The target is a DUF7587 domain-containing protein from Phytophthora.

Target sequence: MPSTTAKIVAQYECDQIPSKLYRVRYSGNQSLKSRCRPAFTVSNDFKTAVEQHLTWCSCEPTPFVSLFGDQNHAMNWAHHLLEHGYHDVVLLEIDSSRLGPLFRVRDLVTNHKVQTTLPEYMYQDEYLVLRKIPRRSIINKISVELEK

Starting binder: MEDFNFGEGASPNEKFNILKDIVRRRIKENGEDIKEVAKEAIEALKEEGLTDEDTDNIVKRALKEVLEE

All structures and binding effects described here come from prediction, not from measurement.

## Design 1: Glu14

Problem: In the starting binder, our first baseline, Glu14 lies against target Tyr26 and Trp77 and hydrogen-bonds to target Asn29. How does swapping Glu14 to Lys affect binding?

Solution: Predicted binding is far weaker. No reliable bound arrangement emerges, so we can only infer that this site dislikes the reversed charge or needs the Asn29 bond.

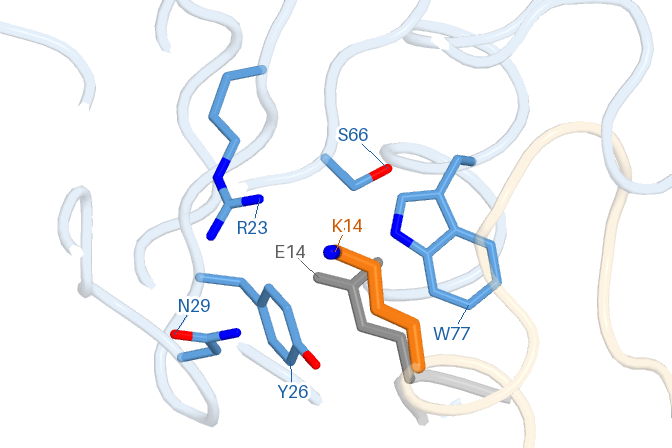
Glu14 to Lys near target Tyr26, Asn29 and Trp77, with the old side chain gray, the new one orange and target residues blue. Throughout, dashed lines are the polar contacts of just the one model drawn; some don't hold up in repeat predictions, and the text doesn't count them.

## Design 2: Gly9

Problem: Binder loop residue Gly9 only grazes target Phe68. Does Gly9 to Ala cost any binding?

Solution: No, it brings a large predicted gain and becomes the baseline. Ala9 rests on target Trp77, while binder Ala10 shifts from Trp77 to Phe68. The added methyl probably covers aromatic surface and steadies the loop.

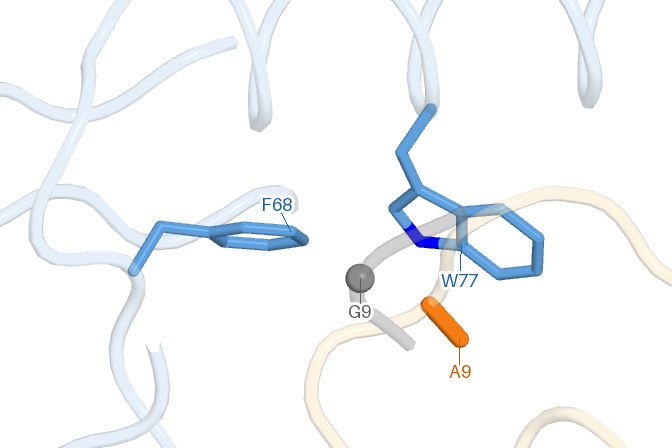
Gly9 to Ala, superimposed beside target Phe68 and Trp77.

## Design 3: Ile18

Problem: Ile18, in the binder's first helix, touches target Trp77 and Tyr86. Does Ile18 to Val loosen the hold?

Solution: No, the predicted hold is about the same, and the baseline stays. Val18 keeps Trp77 but loses Tyr86, and the backbone of binder Asn5 gains a hydrogen bond to target His84. A slightly smaller hydrophobic group seems sufficient.

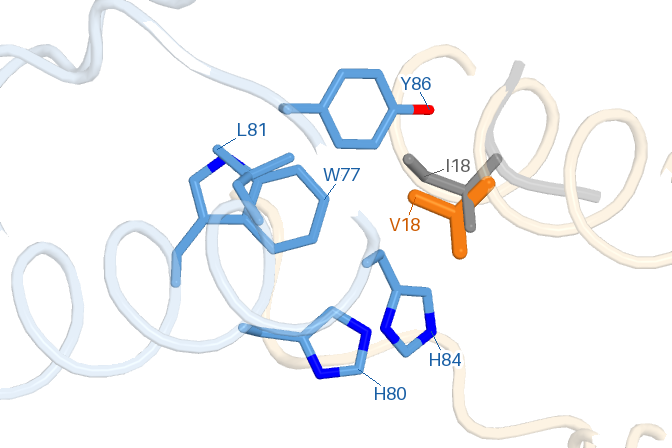
Ile18 to Val among target Trp77, His84 and Tyr86.

## Design 4: Gly49

Problem: Gly49, in the loop after the binder's second helix, brushes target Pro119. Would Gly49 to Glu be a step backward?

Solution: Yes, predicted binding worsens greatly. Glu49 meets target Pro119 and Tyr121, so the added contact does not explain the loss. The turn may need a backbone shape that glycine adopts easily.

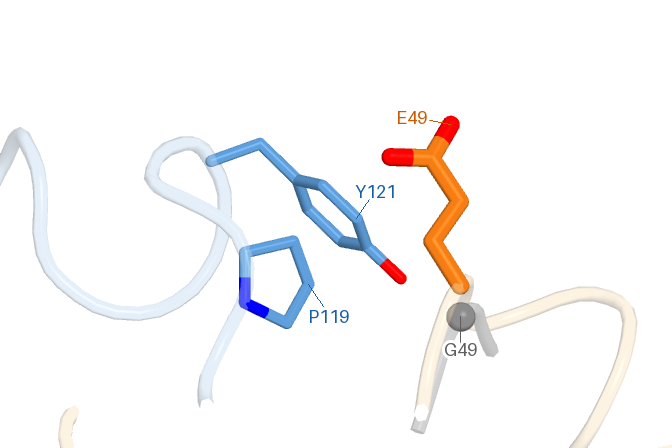
Gly49 to Glu beside target Pro119 and Tyr121.

## Design 5: Pro12

Problem: Pro12, at the start of the binder's first helix, sits against target Leu54 and Trp56. How does Pro12 to Tyr compare with the baseline?

Solution: It is predicted to bind more weakly. Tyr12 keeps those partners, reaches target Leu118, and both touches and hydrogen-bonds to target Glu126 and Met122, the latter through its backbone. Contacts shift along the binder's opening loop too, so the new bonds may come at the price of a disturbed fit.

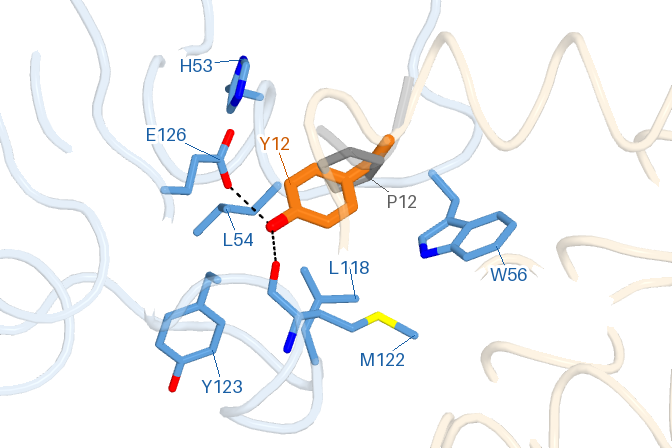
Pro12 to Tyr among target Leu54, Trp56, Leu118, Met122 and Glu126.

## Design 6: Met1, Ala9 and Lys60

Problem: Binder Ala9 rests on target Trp77, while binder Met1 and Lys60 have no lasting target contact. Do Met1 to Lys, Ala9 to Gly and Lys60 to Ser together cost any binding?

Solution: Yes, predicted binding drops. Gly9 trades the Trp77 contact for a backbone hydrogen bond to target His73, and the other positions still have no steady partner. Given Design 2, the missing methyl is the likeliest cause.

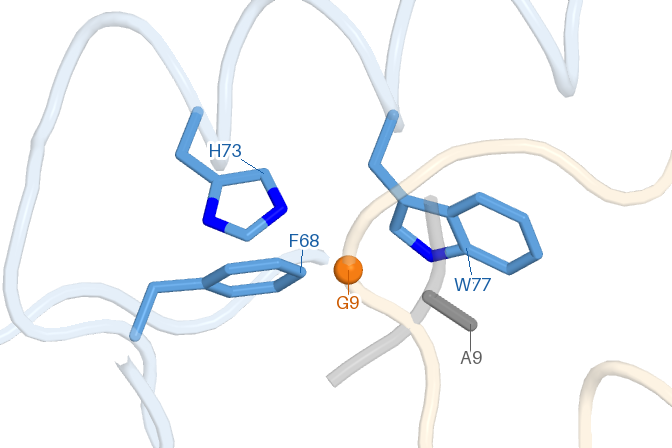
Ala9 to Gly near target Phe68, His73 and Trp77.

## Design 7: Ala9, Glu48 and Ile58

Problem: Binder Ala9 touches target Trp77, Glu48 hydrogen-bonds to target Tyr121, and Ile58 leans on target Trp56. Do Ala9 to His, Glu48 to His and Ile58 to Tyr together loosen the hold?

Solution: Yes, the predicted hold is far weaker, with no trustworthy placement of the binder. Three new rings may crowd the interface, but no single swap can be blamed.

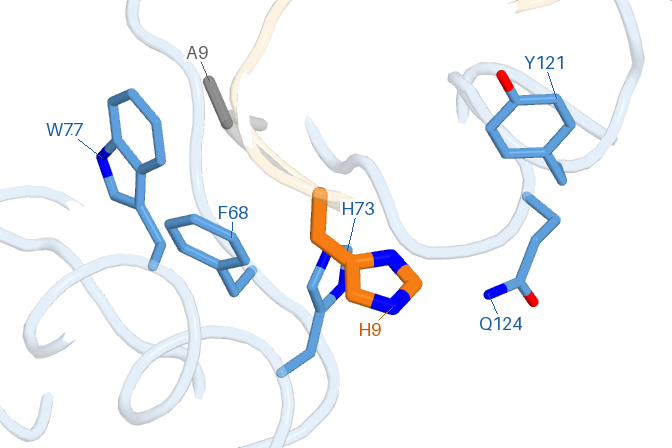
Ala9 to His, superimposed near target Phe68, His73 and Trp77.

## Design 8: Ala10

Problem: Binder loop residue Ala10 lies on target Phe68. Would Ala10 to Gly be a step backward?

Solution: Yes, modelled binding worsens. Gly10 only skims target Phe68 and Trp77. New hydrogen bonds, from binder Glu8 to target His73 and binder Glu14 to target Tyr26, apparently cannot offset the lost methyl and a more flexible loop.

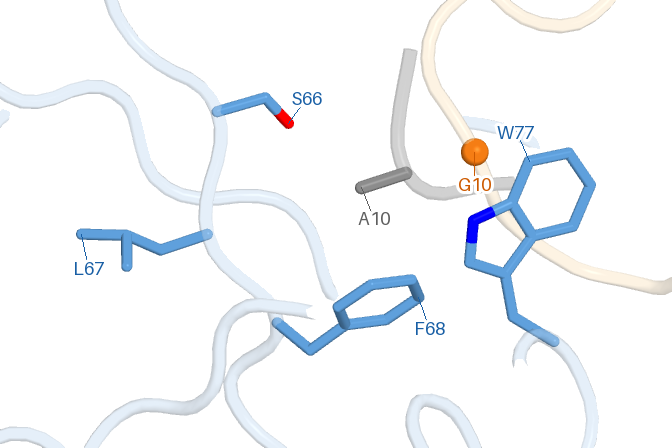
Ala10 to Gly beside target Phe68 and Trp77.

## Design 9: Pro12

Problem: Binder Pro12 nestles against target Leu54 and Trp56. How does Pro12 to Leu compare with the baseline?

Solution: It is predicted to bind far more weakly, although Leu12 keeps these contacts and adds target Leu118. Size alone cannot explain this, since the larger tyrosine did less harm. Both swaps remove proline's rigid ring, which may set the start of the helix.

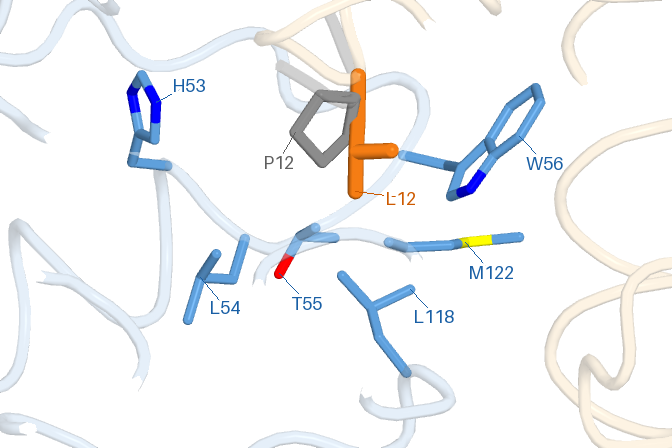
Pro12 to Leu among target Leu54, Trp56 and Leu118.

## Design 10: Phe6, Asn13 and Lys15

Problem: Binder Phe6 and Lys15 lie against target Trp56, which binder Asn13 scarcely reaches. Do Phe6 to Leu, Asn13 to Gln and Lys15 to Met together cost any binding?

Solution: No, predicted binding improves, and this becomes the baseline. Leu6 and Met15 stay on Trp56, and the Leu6 backbone hydrogen-bonds to target His80. The longer Gln13 reaches target His53, hydrogen-bonding to its side chain and to the backbones of His53 and Thr55. These bonds and the removal of a charge beside Trp56 could both help, but the credit cannot be divided.

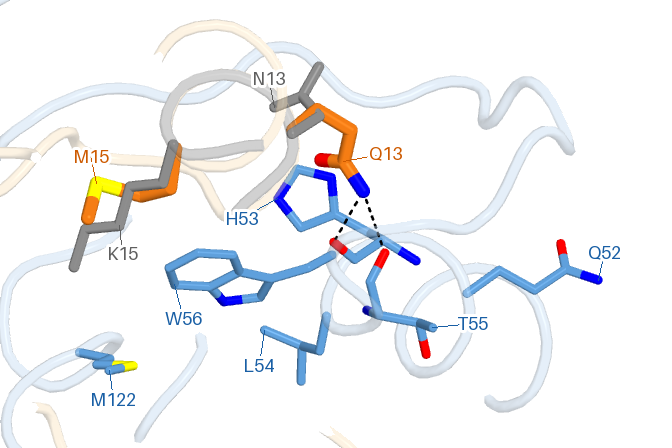
Asn13 to Gln and Lys15 to Met near target His53, Thr55 and Trp56.

## Design 11: Gly7

Problem: The backbone of binder loop residue Gly7 hydrogen-bonds to target His80. Does Gly7 to Glu loosen the hold?

Solution: Yes, the predicted hold is greatly reduced. Glu7 merely brushes target Trp77, and both it and binder Leu6 lose their backbone bonds to His80, despite new binder contacts with target His84. A side chain here probably distorts the loop.

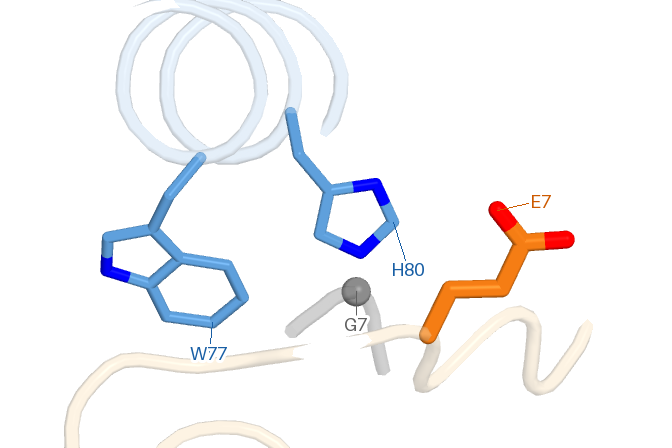
Gly7 to Glu beside target Trp77 and His80.

## Design 12: Glu48, Leu50 and Glu65

Problem: Binder Glu48 bonds to target Tyr121 through backbone and side chain, Leu50 touches target Trp56 and Met122, and Glu65 grazes target Cys59. Would Glu48 to Gln, Leu50 to Ile and Glu65 to Gln together be a step backward?

Solution: Yes, a large one in the prediction. Gln48 keeps only the backbone bond, Ile50 keeps its partners, and Gln65 has no steady contact. Binder Leu45 also leaves Trp56. Isoleucine's different branching may upset the packing there, though the swaps are not separated.

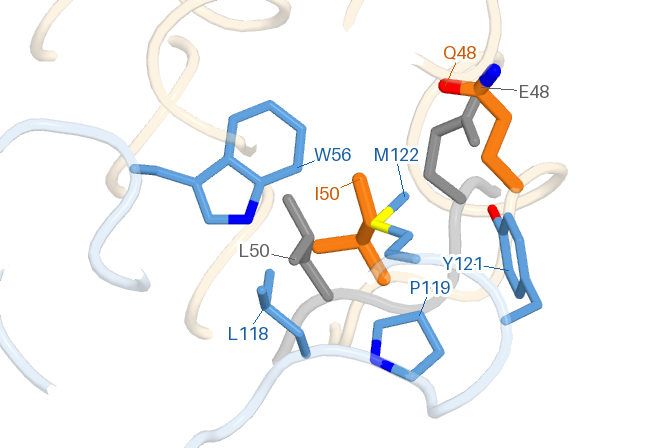
Leu50 to Ile and Glu48 to Gln near target Trp56, Tyr121 and Met122.

## Design 13: Asn5, Glu8 and Glu48

Problem: Binder Asn5 touches target His80 and bonds to it through the backbone, the Glu8 backbone bonds to target His73, and Glu48 bonds to target Tyr121. How do Asn5 to Asp, Glu8 to Pro and Glu48 to Met together compare with the baseline?

Solution: Predicted binding is about equal, so the baseline stays. The backbone bonds all survive. Pro8 adds contact with target His73, Asn76, Trp77 and His80, while Met48 trades its side-chain bond for packing against target Trp56 and Met122. The swaps may each be neutral, or they may cancel.

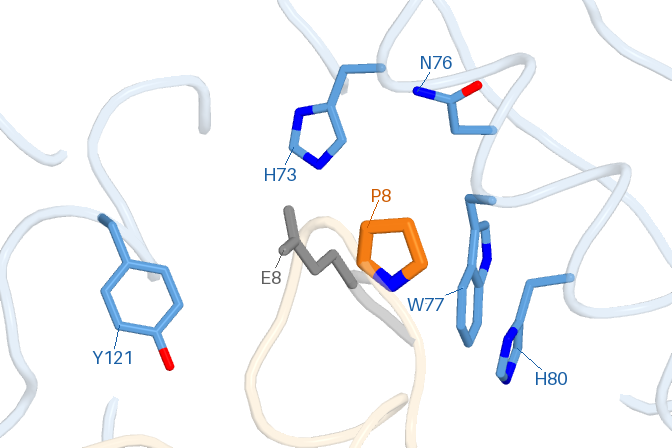
Glu8 to Pro among target His73, Asn76, Trp77 and His80.

## Design 14: Gly7

Problem: Binder Gly7 holds target His80 through a backbone hydrogen bond. Does Gly7 to Tyr cost any binding?

Solution: Yes, much of the predicted binding is lost. Tyr7 leans on His80, but the backbone bond disappears. Since an acid and an aromatic both break it, the loop probably needs glycine's small size or flexibility.

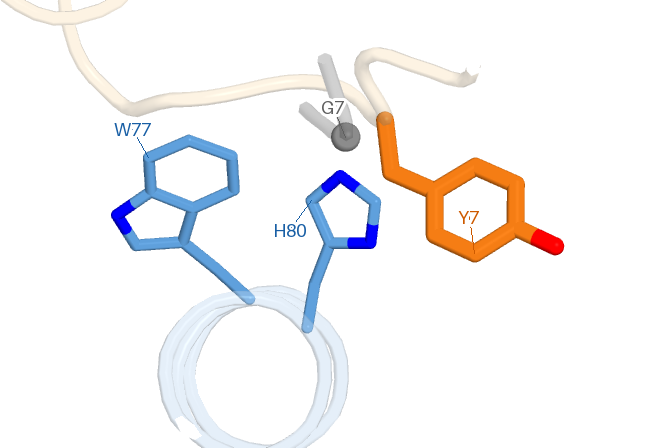
Gly7 to Tyr beside target Trp77 and His80.

## Design 15: Glu48

Problem: Glu48, at the end of the binder's second helix, bonds to target Tyr121 through backbone and side chain. Does Glu48 to Met alone loosen the hold?

Solution: No, the predicted hold is firmer, and this becomes the baseline. Met48 keeps the backbone bond and settles against target Trp56 and Met122. This hydrophobic patch seems to reward a flexible nonpolar chain more than a side-chain hydrogen bond.

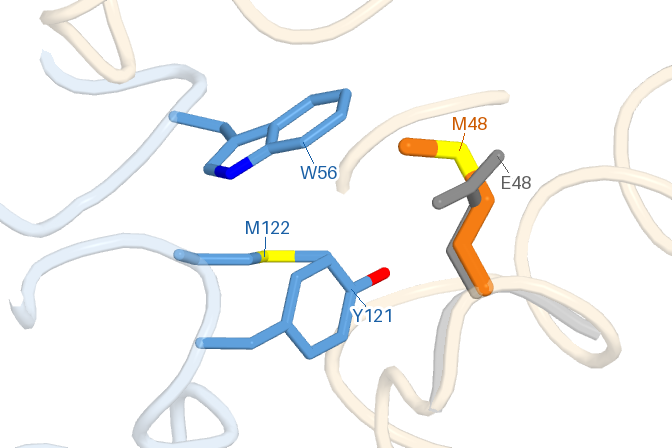
Glu48 to Met among target Trp56, Tyr121 and Met122.

## Design 16: Arg61

Problem: Arg61, in the binder's third helix, touches target Cys57. Would Arg61 to Lys be a step backward?

Solution: No, the prediction is more like standing still, and the baseline stays. Lys61 also touches Cys57, suggesting that either long, positively charged side chain serves.

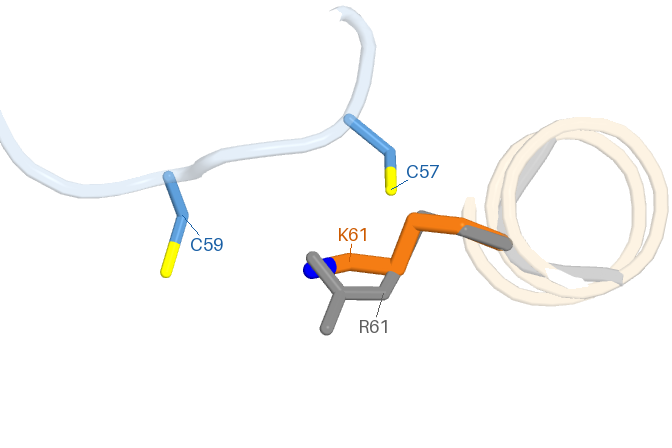
Arg61 to Lys near target Cys57 and Cys59.

## Design 17: Glu8

Problem: Binder Glu8 now lies against target Tyr121, and its backbone bonds to target His73. How does Glu8 to Pro alone compare with the baseline?

Solution: It is predicted to bind more weakly. Pro8 touches target His80 but loses both former partners, and binder Ala10 slides from target Phe68 to Trp77. Proline may force the loop into a poorer position. It could also have masked the benefit of Met48 in Design 13, although the His73 bond survived there.

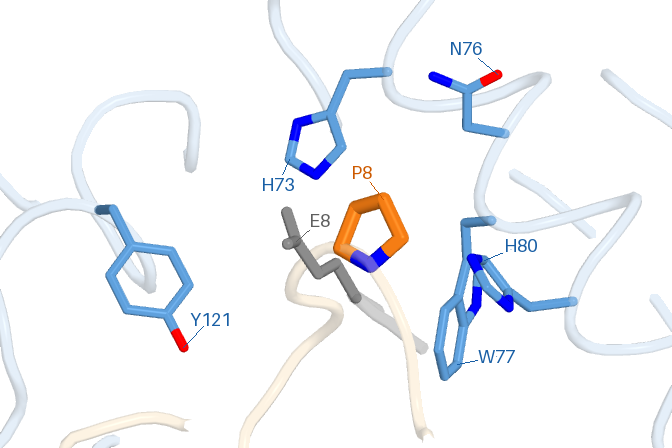
Glu8 to Pro near target His73, Trp77, His80 and Tyr121.

## What the target wants

The best binder is Design 15, which carries Phe6 to Leu, Gly9 to Ala, Asn13 to Gln, Lys15 to Met and Glu48 to Met. Its interface is confidently modelled, and it is predicted to bind far better than the start.

Final binder: MEDFNLGEAASPQEMFNILKDIVRRRIKENGEDIKEVAKEAIEALKEMGLTDEDTDNIVKRALKEVLEE

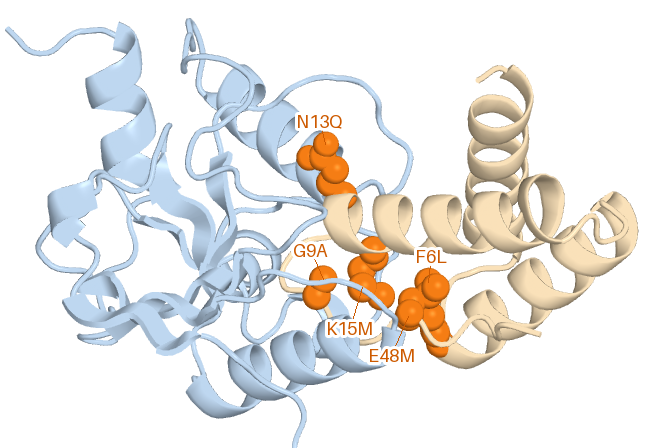
The final complex, with the target pale blue, the binder pale orange and the changed side chains as orange spheres.

The predictions favor a largely nonpolar surround for target Trp56, supplied by binder Leu6, Pro12, Met15, Phe16, Leu45, Met48, Leu50 and Ile58. Target Trp77 and Phe68 suit the small methyls of binder Ala9 and Ala10, with Ile or Val at binder position 18.

They also favor an opening loop whose backbone bonds to target His80 and His73. Side-chain hydrogen bonds join binder Glu14 to target Asn29, Asp21 to target Tyr86 and Asp54 to target Thr117, though the last two are untested. Binder position 61 takes Arg or Lys. Gln13 makes no steady contact in the final model, so its role is uncertain.

The predictions argue against replacing binder Gly7, Gly49 or Pro12, and against Pro at position 8, Gly at 9 or 10, and Lys at 14. On this target, extra contacts seem to help only when the binder's backbone keeps its fit.